The target is a 4'-phosphopantetheinyl transferase domain-containing protein from a hydrothermal vent metagenome.

Target sequence: MIQGLGIAVVDLPRFREVMDRRGERFLGRIFTKGEIEYCLTQRRPADHFGARYCAKLSYMKARGVFVPFKKIEVVRDAVGRPALKVLGYDETEVSVTMSHDGDIALAETLIITE

Starting minibinder sequence: DDFEELMSAVKELAKAYGIRVFFDITDVKNSPRAIRKIAENTFELLANANPGVDVESPEFKRHFDKIERIAERALRRES

Here is the predicted structure of the unmutated complex.
Amino acid sequence: MIQGLGIAVVDLPRFREVMDRRGERFLGRIFTKGEIEYCLTQRRPADHFGARYCAKLSYMKARGVFVPFKKIEVVRDAVGRPALKVLGYDETEVSVTMSHDGDIALAETLIITE
Amino acid sequence: DDFEELMSAVKELAKAYGIRVFFDITDVKNSPRAIRKIAENTFELLANANPGVDVESPEFKRHFDKIERIAERALRRES
């Protein structure tokens, strides 16, 4: 039985403004060191940070509970697709998509339980 | 409003498959681009996820055609 679908969308110019204003302290509260290292190597880091922020929010929405942001890590699977690694939770039936396009980033998480 | 109508249609589709939908769309202006991306990502996620959703079924197509029409209408209205 499929349990939940979470959807999150963020305005990237606003997200970038918060990142620029709050600096490394903000990034360190939301993202793991691995996520920060990955995003900072990208051509447009804020797009990738924004998408990951959405992915974590969409997971919480799909799960129906708050989970501290740093316990959720966006990783890549063996074929390069996004996946979630959640400390203290079984992720076997969690699927995530992330995208960014122009001024938006968004993510959706589908959680299936039987 | 187009966002409200889209999200209602997504919830109707999800309800047919026992899926509860939750969303956090804050501080994003009504955007045909966002609406279209939600429709695309929802399809991709359901199509590639669990065998509990048959995206080729007439039931799924009927629900998803509604979502696509909302997205197309939003695009036409922006310009």
């Amino acid at each position: 039985m499929i349990q939940g679908l979470g959807i999150a969308v963020v305005d990237l110019p606003r997200f970038r403004e918060v990142m620029d204003r709050r600096g490394e302290r903000f990034l360190g509260r939301i993202f793991t060191k691995g996520e920060i290292e990955y995003c900072l190597t990208q051509r447009r880091p804020a797009d990738h940070f924004g998408a990951r922020y959405c992915a974590k929010l969409s997971y919480m929405k799909a799960r129906g509970v708050f989970v501290p942001f740093k316990k959720i890590e966006v990783v890549r699977d063996a074929v390069g697709r996004p996946a979630l690694k959640v400390l203290g939770y079984d992720e076997t039936e969690v699927s995530v998509t992330m995208s960014h396009d122009g001024d938006i980033a968004l993510a959706e998480t589908l959680i299936i339980t039987e | 409003d187009d966002f409200e109508e889209l999200m209602s249609a997504v919830k109707e589709l999800a309800k047919a498959y026992g899926i509860r939908v939750f969303f956090d769309i804050t501080d994003v202006k009504n955007s045909p681009r966002a609406i279209r991306k939600i429709a695309e990502n929802t399809f991709e996620l359901l199509a590639n996820a669990n065998p509990g959703v048959d995206v080729e079924s007439p039931e799924f197509k009927r629900h998803f055609d509604k979502i696509e029409r909302i997205a197309e209408r939003a695009l036409r209205r922006e310009s």

Nothing here was measured at the bench; all structures and effects on binding are a model's predictions.

With I19M, the first substitution, the binder was predicted to hold the target less avidly. In its loop, the binder's I19 had rested against target G4, L5 and L110, whereas methionine only grazed L110. The neighbouring binder residue, R20, also lost its backbone hydrogen bond to target Q3. The branched, less flexible isoleucine probably steadied this end of the interface, and the starting design was retained.

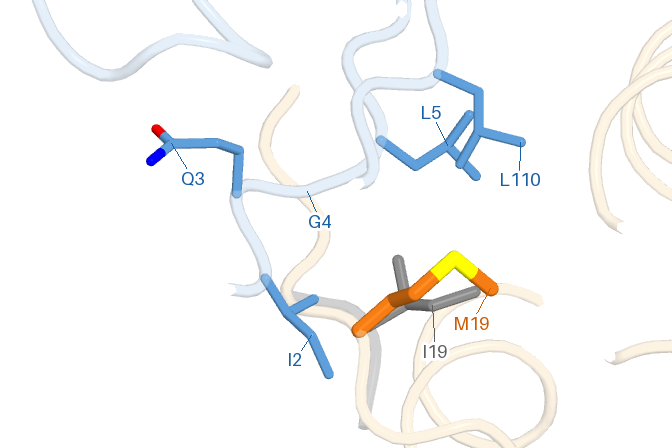
I19M near target G4, L5 and L110, with the old side chain in gray, the new one in orange and target residues in blue. Here and below, any dashes link polar atoms that lie close in one sampled model; the text goes by what most predictions agree on, which may be fewer bonds.

The next step paired D24F with I25P, and the computed call was worse. Both positions lay in the binder strand that paired with a target strand. F24 reached target A8 and L57 but lost the backbone hydrogen bond to V9, while P25 gave up isoleucine's contact with that same valine. Proline lacks an amide hydrogen and fits strands poorly, making it a plausible cause, though it was not tested alone. Neither substitution was kept.

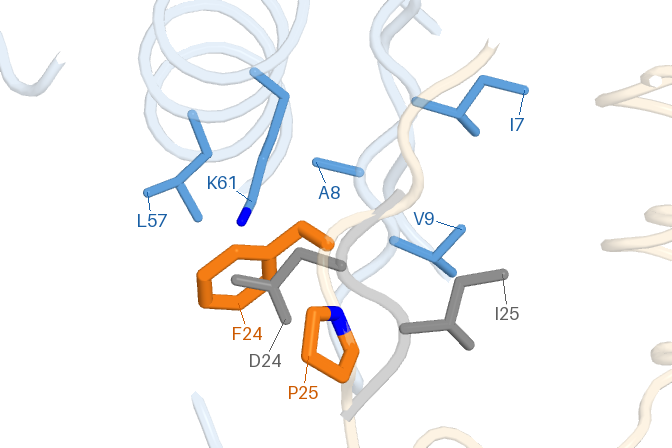
D24F and I25P beside target I7, A8, V9, L57 and K61.

As I read the prediction, D24A was a gain for binding. Alanine preserved the backbone hydrogen bonds to target I7 and V9 and the contact with K61, and added a contact with A8, although binder D27 eased away from target R14. A small nonpolar side chain may have suited this spot better than a carboxylate, which is costly to shield from water. This became the best design so far.

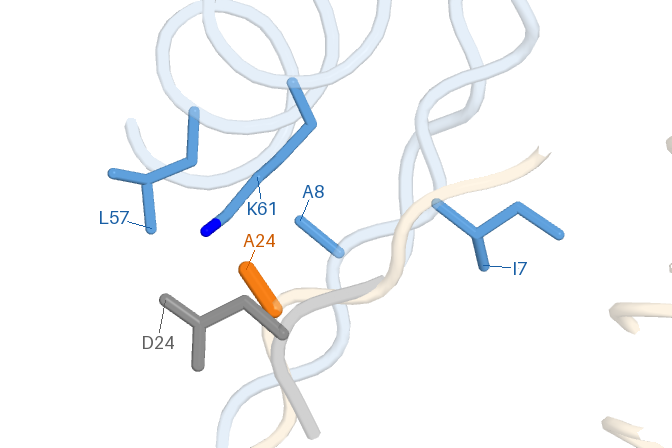
D24A with target I7, A8, L57 and K61.

As a result of F22D, predicted affinity was gained. Phenylalanine, on the binder strand, had simply leaned against K61 in a target helix. Aspartate formed a salt bridge with that lysine and kept the backbone bonds to target L5 and I7. Binder R20 also acquired hydrogen bonds to the backbone of target K61 and A62, so the benefit may have come from this whole polar network. F22D was carried forward.

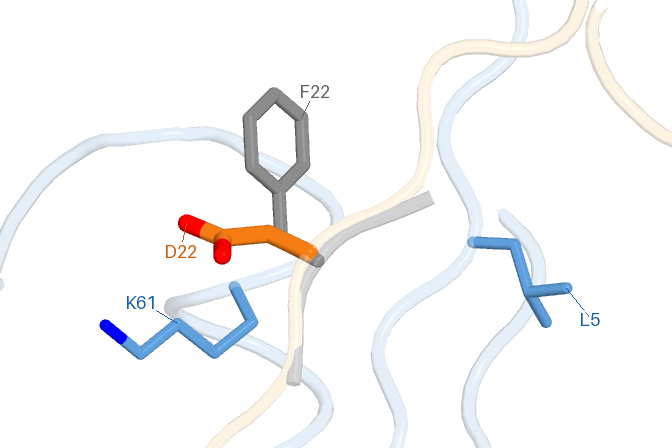
F22D beside target L5 and K61.

Introducing D22F and V28N together lowered the predicted affinity sharply. The return to phenylalanine removed the salt bridge to target K61, along with binder R20's bonds to that helix. In the loop after the binder strand, N28 hydrogen-bonded to target D11 but lost valine's contacts with V9 and V10, and binder A24 lost its backbone bond to target V9. Undoing the previous step probably explained part of the drop, and the pair was discarded.

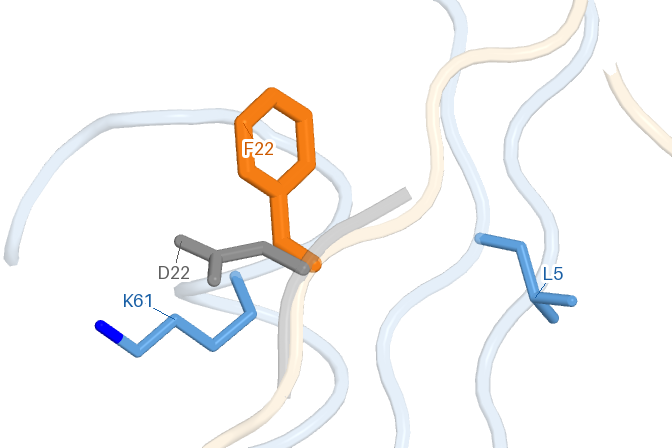
D22F beside target L5 and K61.

With A24L, V28A and L46A, the binder was expected to bind far less avidly. L24 kept its backbone bonds but lost contact with target A8. A28 only skimmed target V9, V10, D11 and I104, which valine had covered, and A46, in the binder's second helix, lost a faint contact with target L110. Thinner nonpolar packing may have outweighed new hydrogen bonds elsewhere, but the blame could not be divided. None was kept.

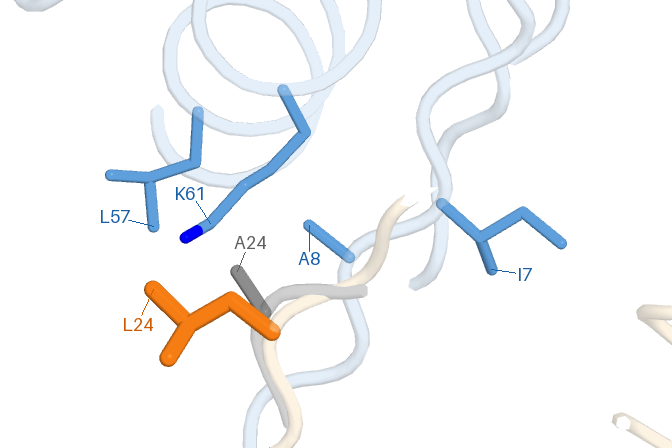
A24L with target I7, A8, L57 and K61.

For E44N, the computed call was no real difference. The glutamate, on the binder's second helix, had only brushed target T97, and asparagine made no lasting contact at all. There was apparently little to lose at this position, and E44 stayed.

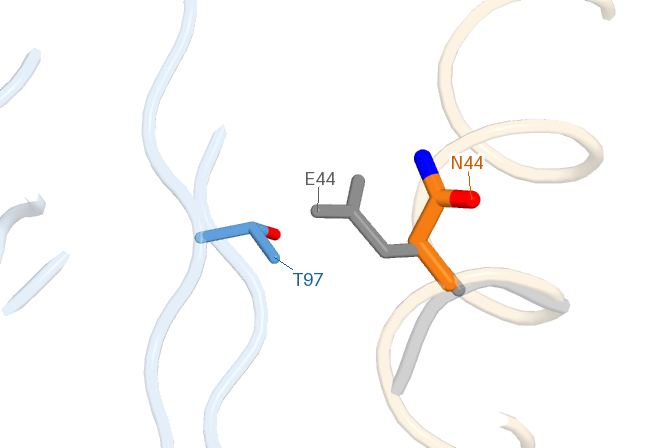
E44N near target T97.

The way I see the modelling, F23I was a loss for binding. The ring on the binder strand had lain against target I7, whereas isoleucine made only glancing contact with I7 and K61. The salt bridge between binder D22 and target K61 also disappeared. A broad aromatic side chain may have both covered the target strand and helped position its neighbour, so F23 remained.

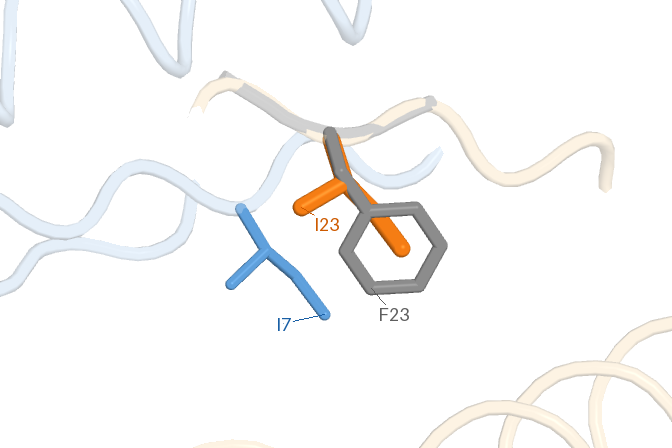
F23I next to target I7.

As a result of I19F, A24L and T42K, a great deal of predicted affinity was lost. In the binder's second helix, T42 had hydrogen-bonded to target E108. Lysine lost that bonding and lay against target L5, forming no salt bridge despite its complementary charge. F19 shifted from target Q3 and G4 to I2 and L5, while L24 kept alanine's contacts. Losing the link to E108 was a plausible cause, though not an isolated one, and the set was dropped.

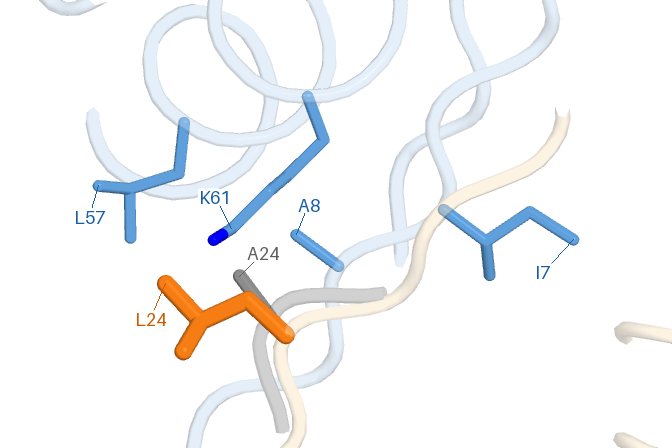
A24L among target I7, A8, L57 and K61.

Introducing D27G and L45I into the binder raised its predicted affinity. From the second helix, I45 retained leucine's contacts with target S95, V96, T97 and E108 and extended to T109 and L110. In the loop, G27 shed a marginal contact with target R14, and neighbouring binder T26 gained a backbone hydrogen bond to target D11. Glycine's flexibility may have let the strand pairing lengthen, while isoleucine may have fitted the target sheet more closely. Both entered the best design so far.

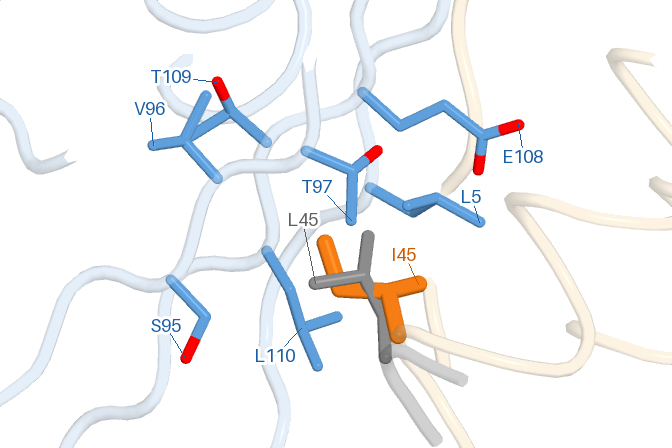
L45I with target S95, V96, T97, E108, T109 and L110.

With T26L, R33K and N41H, the model suggested more avid binding. L26 made the same contacts as threonine, including backbone bonds to target V9 and D11. On the second helix, K33 kept arginine's salbridge partner, target D101, and also paired with D103 in the same acidic loop. H41 kept the hydrogen bond to target T97, added one to S99, and settled against T97 and M98. Histidine offers polar atoms on a flat ring, which could suit this partly polar sheet. The three were carried forward together, their separate shares unknown.

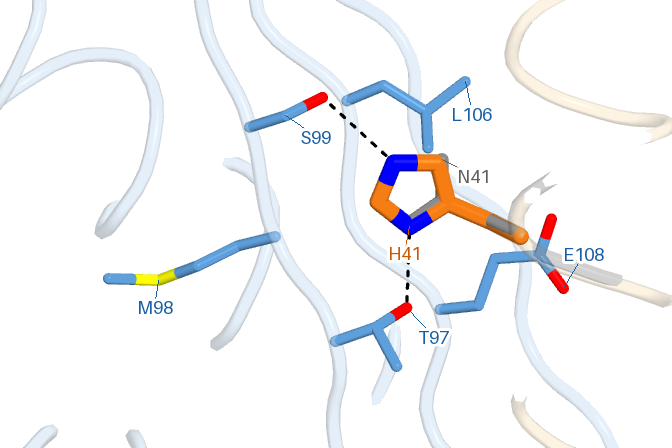
N41H with target T97, M98, S99, L106 and E108.

For N48R, the predicted verdict was little change. The binder's asparagine had made no persistent target contact. Arginine reached far enough to hydrogen-bond to the backbone of target V96 and touch R81, but this placed two positive charges close together. The new contacts and the repulsion may have cancelled, and N48 was retained.

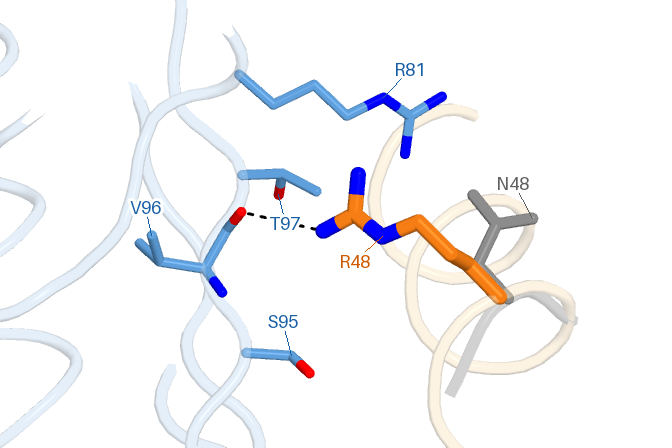
N48R near target R81, S95, V96 and T97.

To my eye, the combination of V21Q, A24V and I25L was a non-event for predicted binding. Each strand position kept its target partners: Q21 met L5, V24 met A8, L57 and K61, and L25 met V9. The backbone bonds at position 24 survived, and binder L26 gained a contact with target Y53. The strand seemed to tolerate these moderate changes, but they were not adopted.

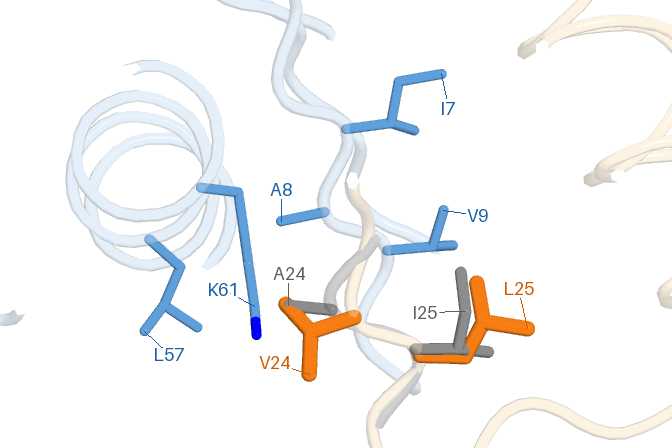
A24V and I25L beside target I7, A8, V9, L57 and K61.

After V21A, D22S and G52L, computed affinity was neither clearly gained nor lost. A21 still touched target L5. S22 held its backbone bonds but gave up the salt bridge to target K61, while L52, in a binder loop, made new contacts with target Q3 and I112. Either that packing offset the missing charge pair, or a small polar residue was enough at position 22. The best design so far was unchanged.

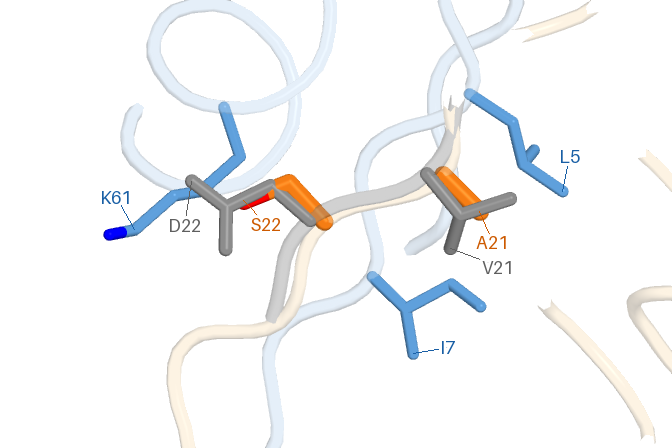
D22S and V21A with target L5, I7 and K61.

Introducing V21A and K66R left the predicted affinity about where it was. Alanine again maintained the contact with target L5, and position 66, in the binder's third helix, had no regular target partner as either lysine or arginine. Position 21 thus appeared undemanding about side-chain size. Neither substitution was carried forward.

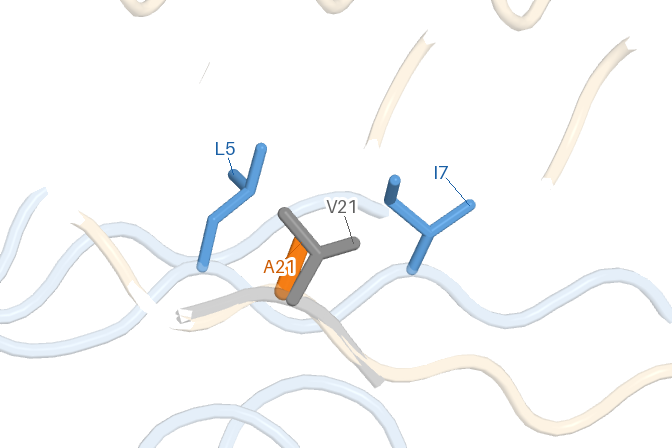
V21A beside target L5 and I7.

With F23Y, the binder was expected to bind much as before. Tyrosine lay against target I7 as phenylalanine had, although binder A24 lost its packing against target A8, L57 and K61. The contacts did not explain why that loss cost so little. Set beside F23I, the result suggested a preference for an aromatic ring here, and F23 was kept.

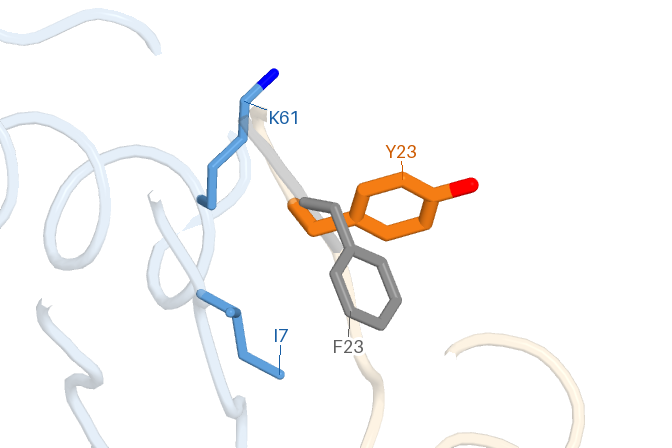
F23Y near target I7 and K61.

For F23V, I45M and A49M together, the computed call was far worse. V23 still touched target I7, but along the binder strand A24 lost target L57 and I25 lost target V9. On the second helix, M45 lost target E108, and M49 exchanged light contacts with target S95, L110 and I112 for a firmer one with S95 alone. Removing the ring while adding long side chains may have unsettled both strand and helix. All three were set aside.

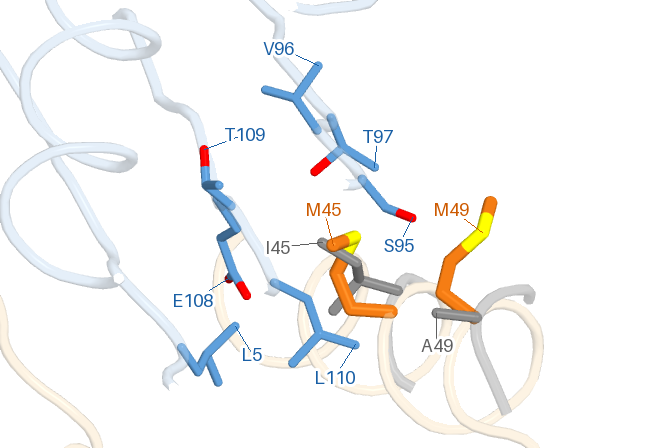
I45M and A49M with target S95, V96, T97, E108, T109 and L110.

As a result of L26V and K33Q, modelled affinity stayed about level. V26 preserved the backbone bonds to target V9 and D11 and the contact with V10. Q33 replaced the salt bridges to target D101 and D103 with a hydrogen bond to the backbone of D101. This cautioned against crediting lysine's charge for the earlier gain, and neither substitution was kept.

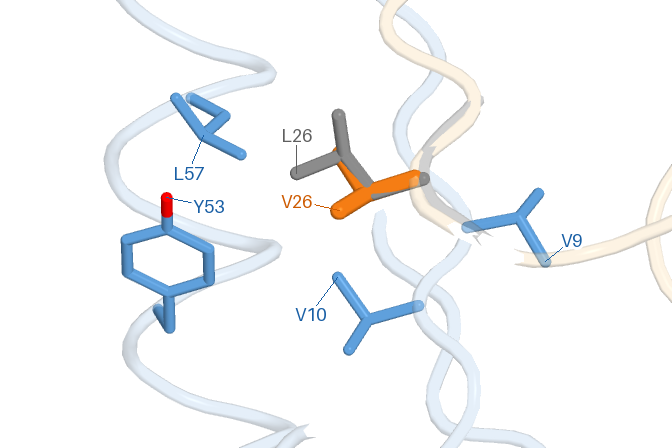
L26V with target V9, V10, Y53 and L57.

The best design overall carried F22D, D24A, T26L, D27G, R33K, N41H and L45I. It was predicted to bind far better than the starting design, and its interface was modelled with confidence.

Final sequence: DDFEELMSAVKELAKAYGIRVDFAILGVKNSPKAIRKIAEHTFEILANANPGVDVESPEFKRHFDKIERIAERALRRES

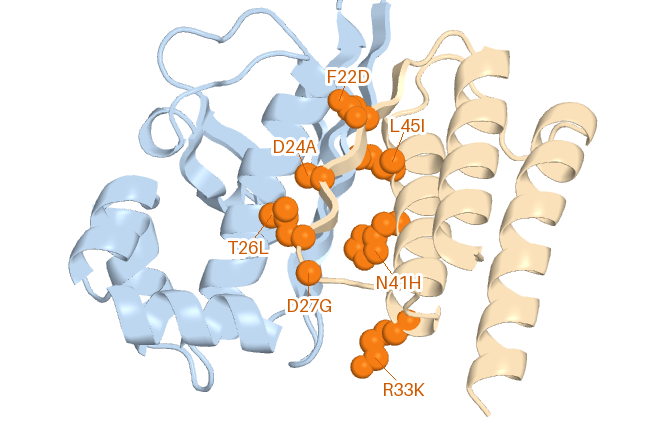
The final complex, with the target in pale blue, the binder in pale orange and side chains that differ from the start as orange spheres.

Taken together, the predictions favored a binder strand whose backbone, at positions 20, 22, 24 and 26, paired with the target from Q3 to D11. They preferred aspartate to phenylalanine at binder position 22, beside target K61, an aromatic ring at 23, over target I7, and a small nonpolar residue at 24. Binder positions 21 and 26 were more permissive. In the flanking loops, the favored design retained branched nonpolar residues at 19 and 28 and had glycine at 27.

The binder's second helix supplied most of the remaining interface. Here the predictions, all from combined substitutions, favored a basic or polar residue at 33 near target D101, histidine at 41 against target T97 and S99, threonine at 42 bonded to target E108, and isoleucine at 45 across the sheet. Across the binder, they argued directly against methionine at 19 and isoleucine at 23. With less certainty about individual causes, they also disfavored proline within the strand, large residues at 24, alanine or asparagine at 28, lysine at 42, and methionines at 45 and 49.